A binder for this site on a GNAT family acetyltransferase from unclassified Oscillospiraceae has to satisfy two kinds of chemistry. Nonpolar side chains from the target's strands and an adjacent helix offer surface to bury, but beside them lie an arginine and a polar, acid-rich loop, which are costly to strip of water.

The target sequence is: MRLVGFVSFLQEPLNEFFAKVRPESGRVFDPEGKHKDLTDIANNFRHFWVMMDDDQEIIGTIAIQDLKFDERYKEVLHRNCGEIKCYYLLKEYHGQGYGKEMMRFAIDQARSFGYNWLYLDSISTKSEAAIAIYKQFGFEEISRYNDNESADVFMRMKL

The starting design, a 68-residue minibinder, is: MKTEEMSNEEFLKHVHFMEKVRKYYSKKYGKKEGKKYVKRALRLDTKEELKEMLRKDGFPEWLIKELP

Here is the predicted structure of the unmutated complex.
Amino acid sequence: MRLVGFVSFLQEPLNEFFAKVRPESGRVFDPEGKHKDLTDIANNFRHFWVMMDDDQEIIGTIAIQDLKFDERYKEVLHRNCGEIKCYYLLKEYHGQGYGKEMMRFAIDQARSFGYNWLYLDSISTKSEAAIAIYKQFGFEEISRYNDNESADVFMRMKL
Amino acid sequence: MKTEEMSNEEFLKHVHFMEKVRKYYSKKYGKKEGKKYVKRALRLDTKEELKEMLRKDGFPEWLIKELP
Repeated sequence: MRLVGFVSFLQEPLNEFFAKVRPESGRVFDPEGKHKDLTDIANNFRHFWVMMDDDQEIIGTIAIQDLKFDERYKEVLHRNCGEIKCYYLLKEYHGQGYGKEMMRFAIDQARSFGYNWLYLDSISTKSEAAIAIYKQFGFEEISRYNDNESADVFMRMKL
Repeated sequence: MKTEEMSNEEFLKHVHFMEKVRKYYSKKYGKKEGKKYVKRALRLDTKEELKEMLRKDGFPEWLIKELP
């Protein structure tokens, strides 16, 4: 089991991974519409990591993006912040500590990048396992900080 | 070959080669067989054993030369 940074030849296996992992949580994968950014990781994500098993198959992902300050949400947004994105793990690998390993790695990376806070949003009915992990790492619920209408849970942690 | 001791850069070069192996055999025999070839190849101990397996199965020599 190994966690590596995205490289361009991983895009095709990642497309297959997203098509499998998103339905496992009841999500839609729409690569020609809403999720077009996932079909071009190199141009749409600054920090993207891939967890691979011993057969070199992709089992999980996690990303960090710069979180732009938005005056509309200034009551909850700090400056110089990161945002967790694309936190996925195949269902067959749940309950074995791999999700926590990816989150710990991402938090350590966010600290090394110099961010003051990490933010994330989620969907409470589709991400129960992930939300449990967020709370274990010290994320706290806050009010909405972005325009993602699909999300109903918003969290941050101090770095 | 122990991939766990490789740097991430070395590991990714190996993954890249194995992705080409998977694609080649997936095109010939279907997606399921391409994955089976990769699994078999990854269980070999040495680079020379992998090259021998690929040659025996008809894998092109020009592609074998790309093995890192």

All structures and binding effects here are computed rather than measured, and they may be mistaken. Target residues are always labelled as such, and all others belong to the binder. In the starting model, the N-terminal loop meets target R2, helix 1 crosses target V4, V7, F9 and M52, and helix 2 lies along target D55, Q56 and E57. Each variant is made from the running best, initially this design, and compared with it.

## Variant 1: F11A

F11A is predicted to weaken binding greatly. F11, in helix 1, rests against target R2 and V4, whereas the alanine variant cannot be placed on the target with confidence. A methyl group is probably too small to stand in for the ring.

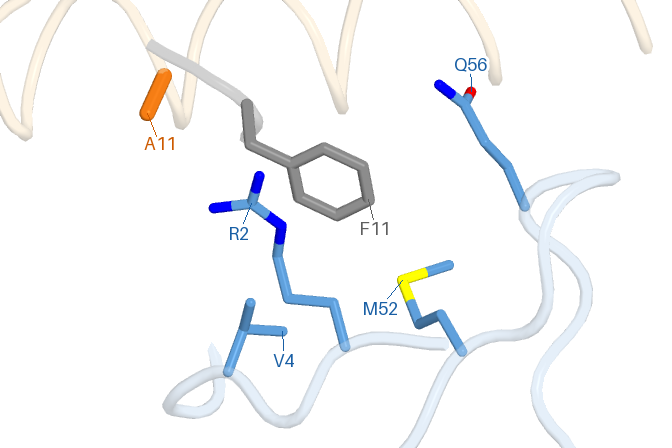
F11A laid onto the earlier pose near target R2, V4, M52 and Q56, with the old side chain gray, the new one orange and target residues blue. Dashes in these pictures mark polar contacts in a single prediction; the description keeps to bonds found in a majority of the models.

## Variant 2: F11Y, V38T, L42D

As far as predicted binding goes, F11Y, V38T and L42D together are about neutral. Y11 keeps the contacts with target R2 and V4, reaches target M52 and hydrogen-bonds to target Q56. In helix 2, T38 loses a marginal contact, while D42 hydrogen-bonds to target Q56 but puts like charge near target D55. Gains and losses may cancel, and none of the replacements is kept.

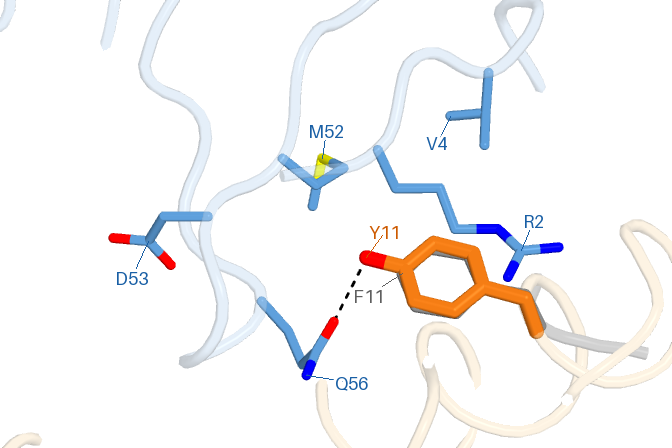
F11Y with target R2, V4, M52, D53 and Q56.

## Variant 3: L42Y

The computed change in binding for L42Y is a large decrease. Tyrosine lies against target D55 and Q56 as leucine does, while K39 loses target D55 and F11 gains target M52. These shifts hardly explain so large an effect, although a bulky ring may fit the loop poorly.

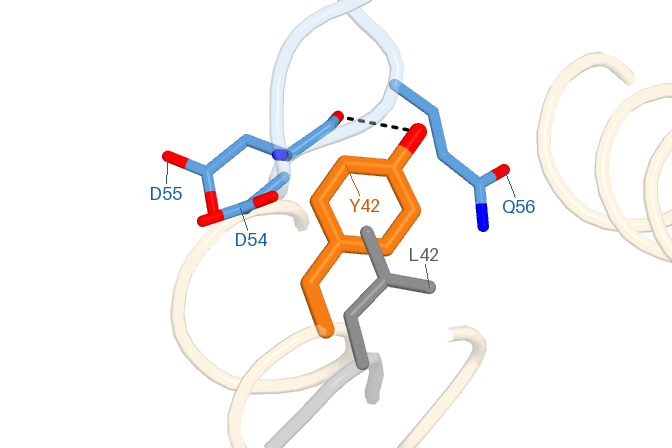
L42Y with target D54, D55 and Q56.

## Variant 4: V15I, M18N, K35P

With V15I, M18N and K35P in place, predicted binding falls. I15 retains target F9, M52 and Q56, and N18 trades packing against target Q56 for a hydrogen bond. P35 gives up a salt bridge to target E57, and K39 loses target D55. Proline may also distort helix 2, but its effect is not isolated.

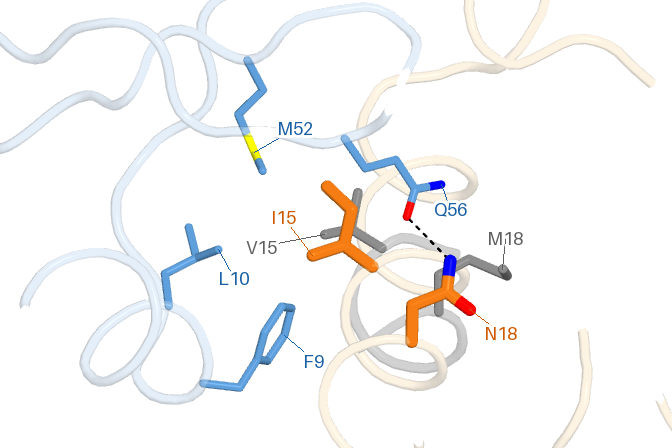
V15I and M18N with target F9, L10, M52 and Q56.

## Variant 5: E19D

Predicted affinity following E19D is roughly maintained. E19, in helix 1, sits near the like-charged target E12, and the shorter aspartate makes no lasting contact. Withdrawing that charge apparently gains little, and the starting design remains the running best.

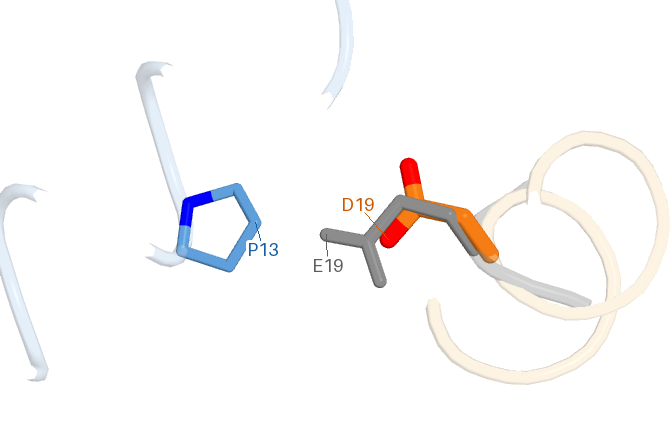
E19D with target P13.

## Variant 6: F11V

F11V is expected to make a much looser binder. The ring that meets target R2 and V4 is gone, and no reliable binding mode emerges. Valine is nonpolar but short and branched, which suggests that hydrophobicity without reach is insufficient here.

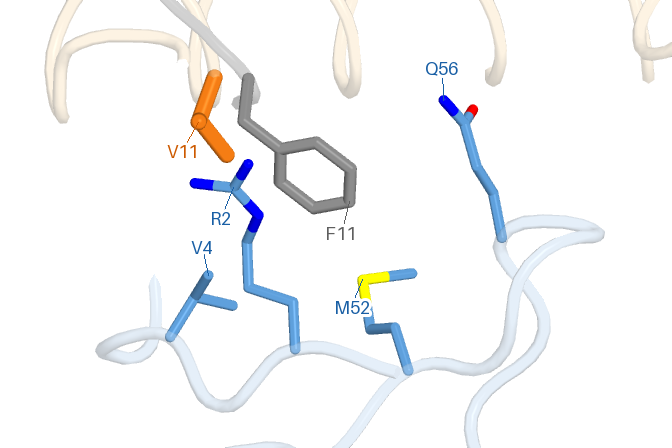
F11V laid onto the earlier pose, with target R2, V4, M52 and Q56.

## Variant 7: F11V, K39M, L42M

The modelled effect of F11V, K39M and L42M is to weaken binding sharply. In the running best, K39 and L42 both lean on target D55, but this variant's placement is too uncertain to assign contacts. F11V alone causes a large loss, and the methionines do not rescue it.

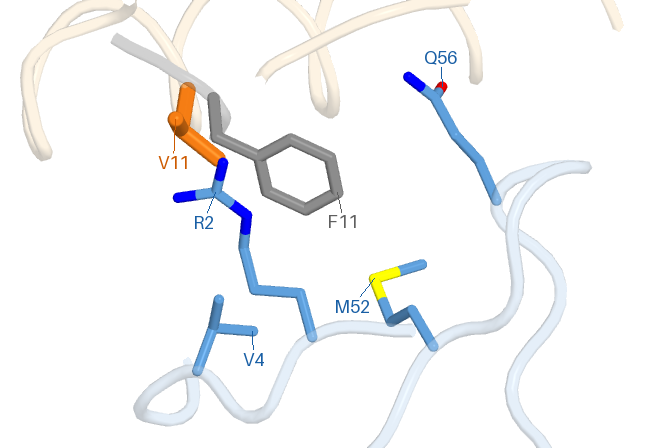
F11V from this variant, overlaid on the earlier pose with target R2, V4, M52 and Q56.

## Variant 8: H16A, D57E, P68N

For predicted binding, H16A, D57E and P68N are essentially neutral. A16 still touches target F9, so the histidine ring appears dispensable. Position 57 in helix 3 and position 68 at the C-terminus have no stable target contact before or after. The set is not carried forward.

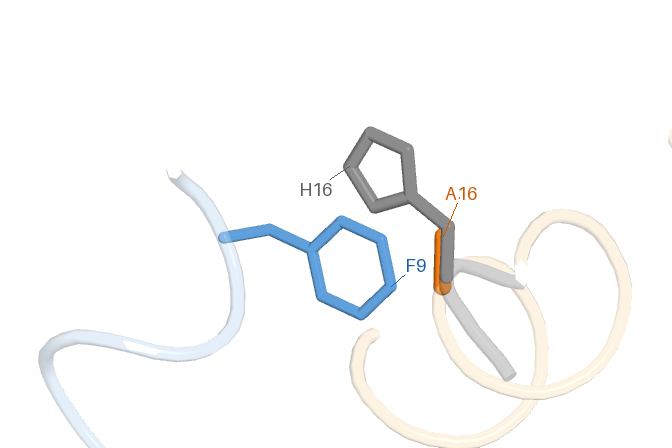
H16A with target F9.

## Variant 9: N8D

The predicted change in binding for N8D is an increase. At the start of helix 1, the hydrogen bond from N8 to target R2 becomes a salt bridge. Aspartate has nearly the shape of asparagine, so it plausibly adds charge attraction without disturbing the geometry. This variant becomes the running best.

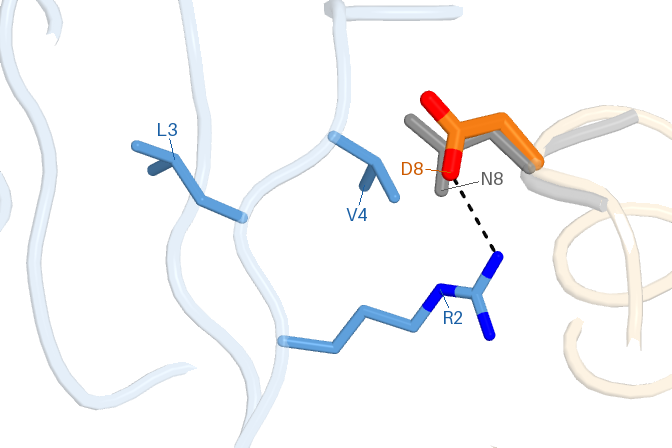
N8D with target R2, L3 and V4.

## Variant 10: L12I, K35E, K39E

With L12I, K35E and K39E in place, computed binding falls steeply. Beforehand, L12 covers target V4 and V7, K35 grazes target E57 and K39 meets target D55; afterwards, the complex has no dependable arrangement. The acidic loop may repel the glutamates, and isoleucine may fit less well, but these causes cannot be separated.

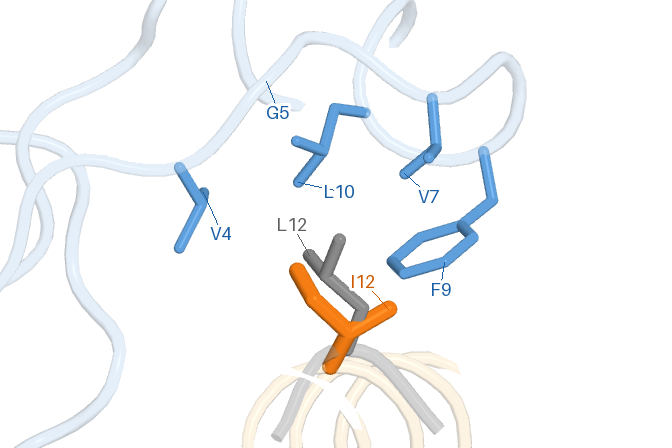
L12I with target V4, G5, V7, F9 and L10.

## Variant 11: M18Q, K35A, L42H

Predicted affinity following M18Q, K35A and L42H decreases greatly. Position 18 still only brushes target Q56, and A35 loses a faint contact with target E57. H42 hydrogen-bonds to target D55 but lacks leucine's contact with target Q56. Helix 1 gains some packing, while H14 loses its hydrogen bond to target Q56 and K39 leaves target D55. A ring at position 42 may again be unfavorable, though it is not tested alone here.

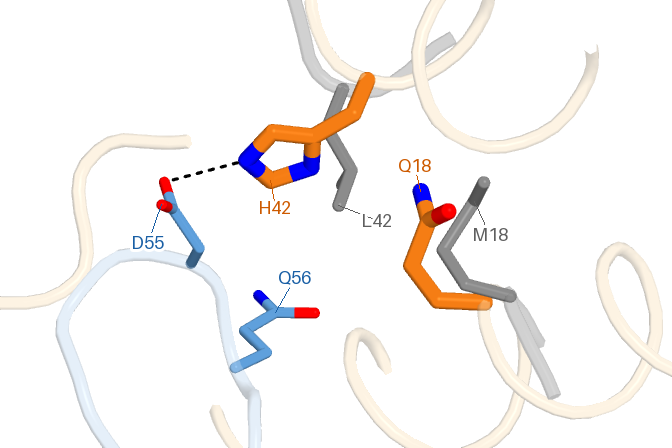
L42H and M18Q with target D55 and Q56, the old binder laid onto the new pose.

## Variant 12: H14F

H14F is expected to make a tighter binder. H14, in helix 1, hydrogen-bonds to target Q56, whereas phenylalanine only skims that residue, so the contacts do not explain the gain. Better packing within the binder is one possibility. H14F joins N8D in the running best.

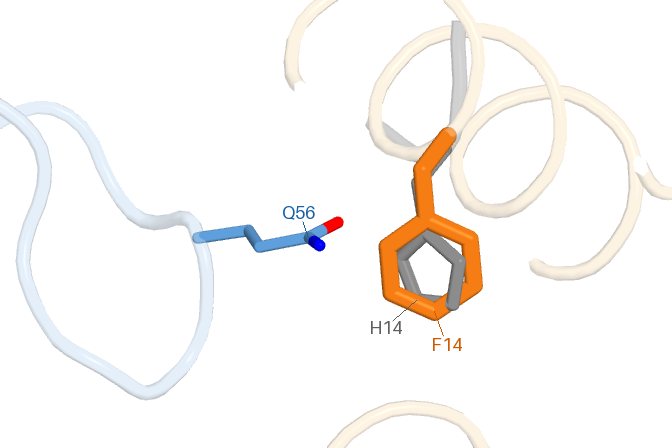
H14F with target Q56.

## Variant 13: E19R, V38Q, L42I

E19R, V38Q and L42I leave predicted binding about as it is. R19 lies against target F9 and P13, where glutamate only grazes the latter. Q38 comes just within reach of target Q56 and E57, and I42 preserves leucine's contacts. A salt bridge forms between R22 and target E57 as that between K31 and target E16 disappears. The running best is unchanged.

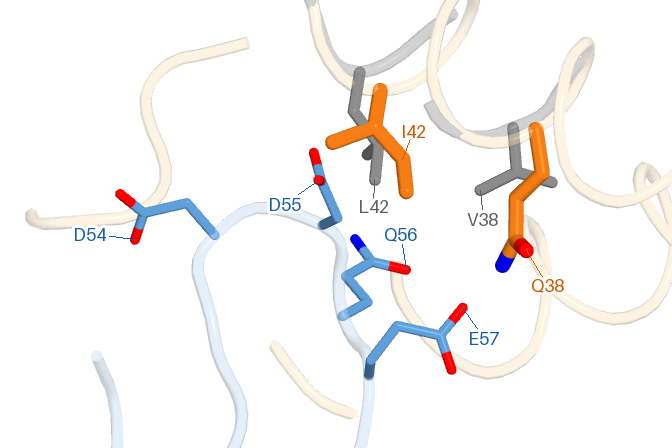
L42I and V38Q with target D54, D55, Q56 and E57.

## Variant 14: F11V, E19Q, K39R

As far as modelled binding goes, F11V, E19Q and K39R are strongly detrimental. The earlier contacts of F11 with target R2 and V4, and of K39 with target D55, give way to an ill-defined complex. F11V could account for this alone, so little is learned about the other replacements.

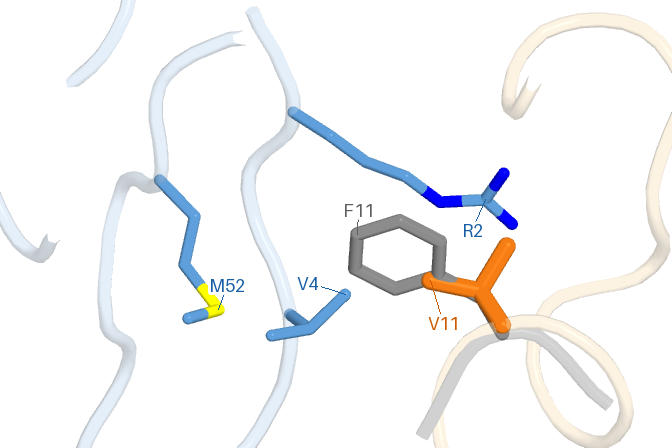
F11V superimposed on the earlier pose, with target R2, V4 and M52.

## Variant 15: F11E, M18S, L42Y

The computed change in binding for F11E, M18S and L42Y is a large decrease. The original side chains contact target R2, V4, D55 and Q56, but no trustworthy pose shows where the new ones go. L42Y is already unfavorable alone, and exchanging the ring beside target V4 for a carboxylate probably adds to the cost.

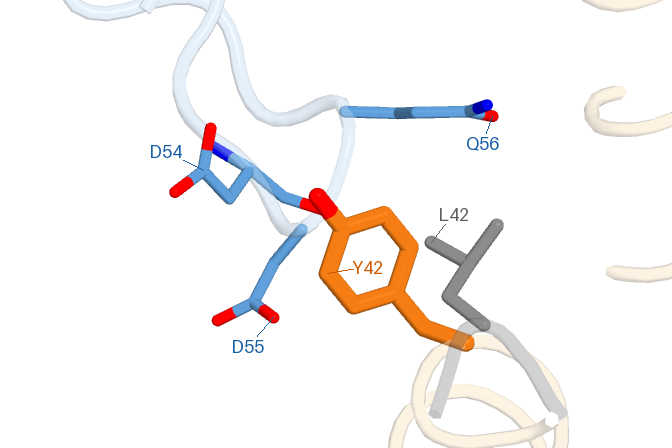
L42Y laid onto the earlier pose, with target D54, D55 and Q56.

## Variant 16: S7T, H16E, E19M

With S7T, H16E and E19M in place, predicted binding rises. T7, in the N-terminal loop, keeps the backbone hydrogen bond to target R2, and E16 stays against target F9. M19 covers target F9 and P13, a nonpolar patch that glutamate scarcely reaches. L12 also gains target F9, and R22 pairs with target E57 as K31 releases target E16.

Methionine may suit the patch better than a charged side chain. However, variant 13 makes similar contacts without benefit, and no single replacement can be credited. All three are carried forward.

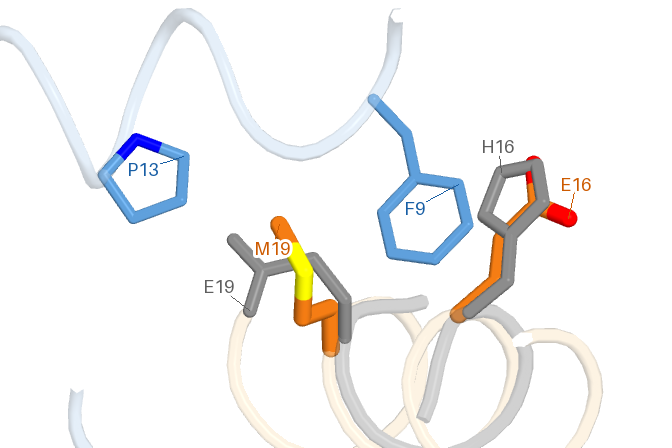
E19M and H16E with target F9 and P13.

## Variant 17: F11Q

Predicted affinity following F11Q decreases greatly. Glutamine touches and hydrogen-bonds to target R2 but abandons target V4 and M52. T3, M6 and T7 lose their backbone hydrogen bonds to target R2, although K31 regains its salt bridge with target E16. The ring may therefore both cover nonpolar surface and help align the arginine with the binder's loop.

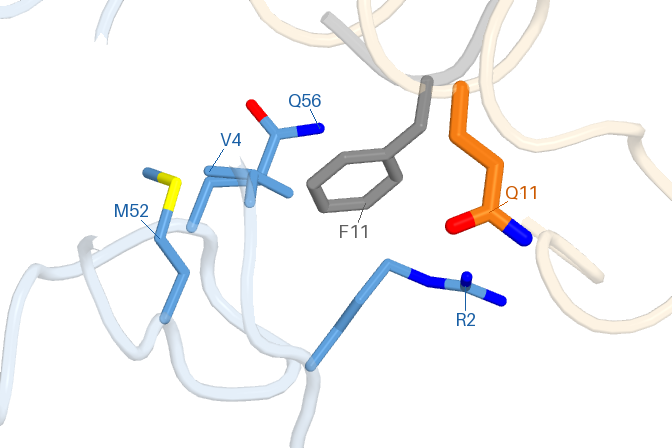
F11Q with target R2, V4, M52 and Q56.

## The resulting design

The overall best is variant 16, which carries S7T, N8D, H14F, H16E and E19M. It is predicted to bind far better than the starting design, and its interface is modelled with confidence.

Its sequence is: MKTEEMTDEEFLKFVEFMMKVRKYYSKKYGKKEGKKYVKRALRLDTKEELKEMLRKDGFPEWLIKELP

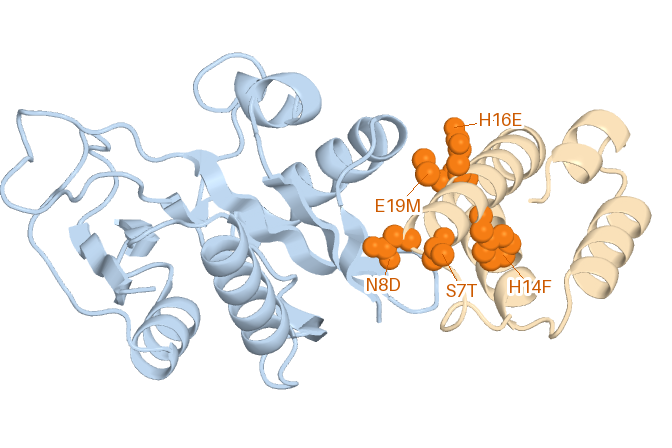
The final complex, with the target pale blue, the binder pale orange and side chains that differ from the start as orange spheres.

The predictions favor an aromatic ring at binder position 11, against target R2, V4 and M52: phenylalanine, or possibly tyrosine, which is tolerated in combination. They also favor an aspartate at position 8 to pair with target R2, alongside backbone hydrogen bonds from the N-terminal loop. Nonpolar L12, V15 and M19 cover the surface around target F9. Phenylalanine is preferred over histidine at position 14, while position 16 appears permissive. Along the target's acidic loop, the favored design has an aliphatic residue at position 42 together with basic R22, K35, K39 and R43.

The predictions argue most clearly against small or polar nonaromatic side chains at position 11 and tyrosine at position 42. On the weaker evidence of combined replacements, they also disfavor histidine at position 42, proline at position 35, and glutamates in place of the lysines facing the acidic loop.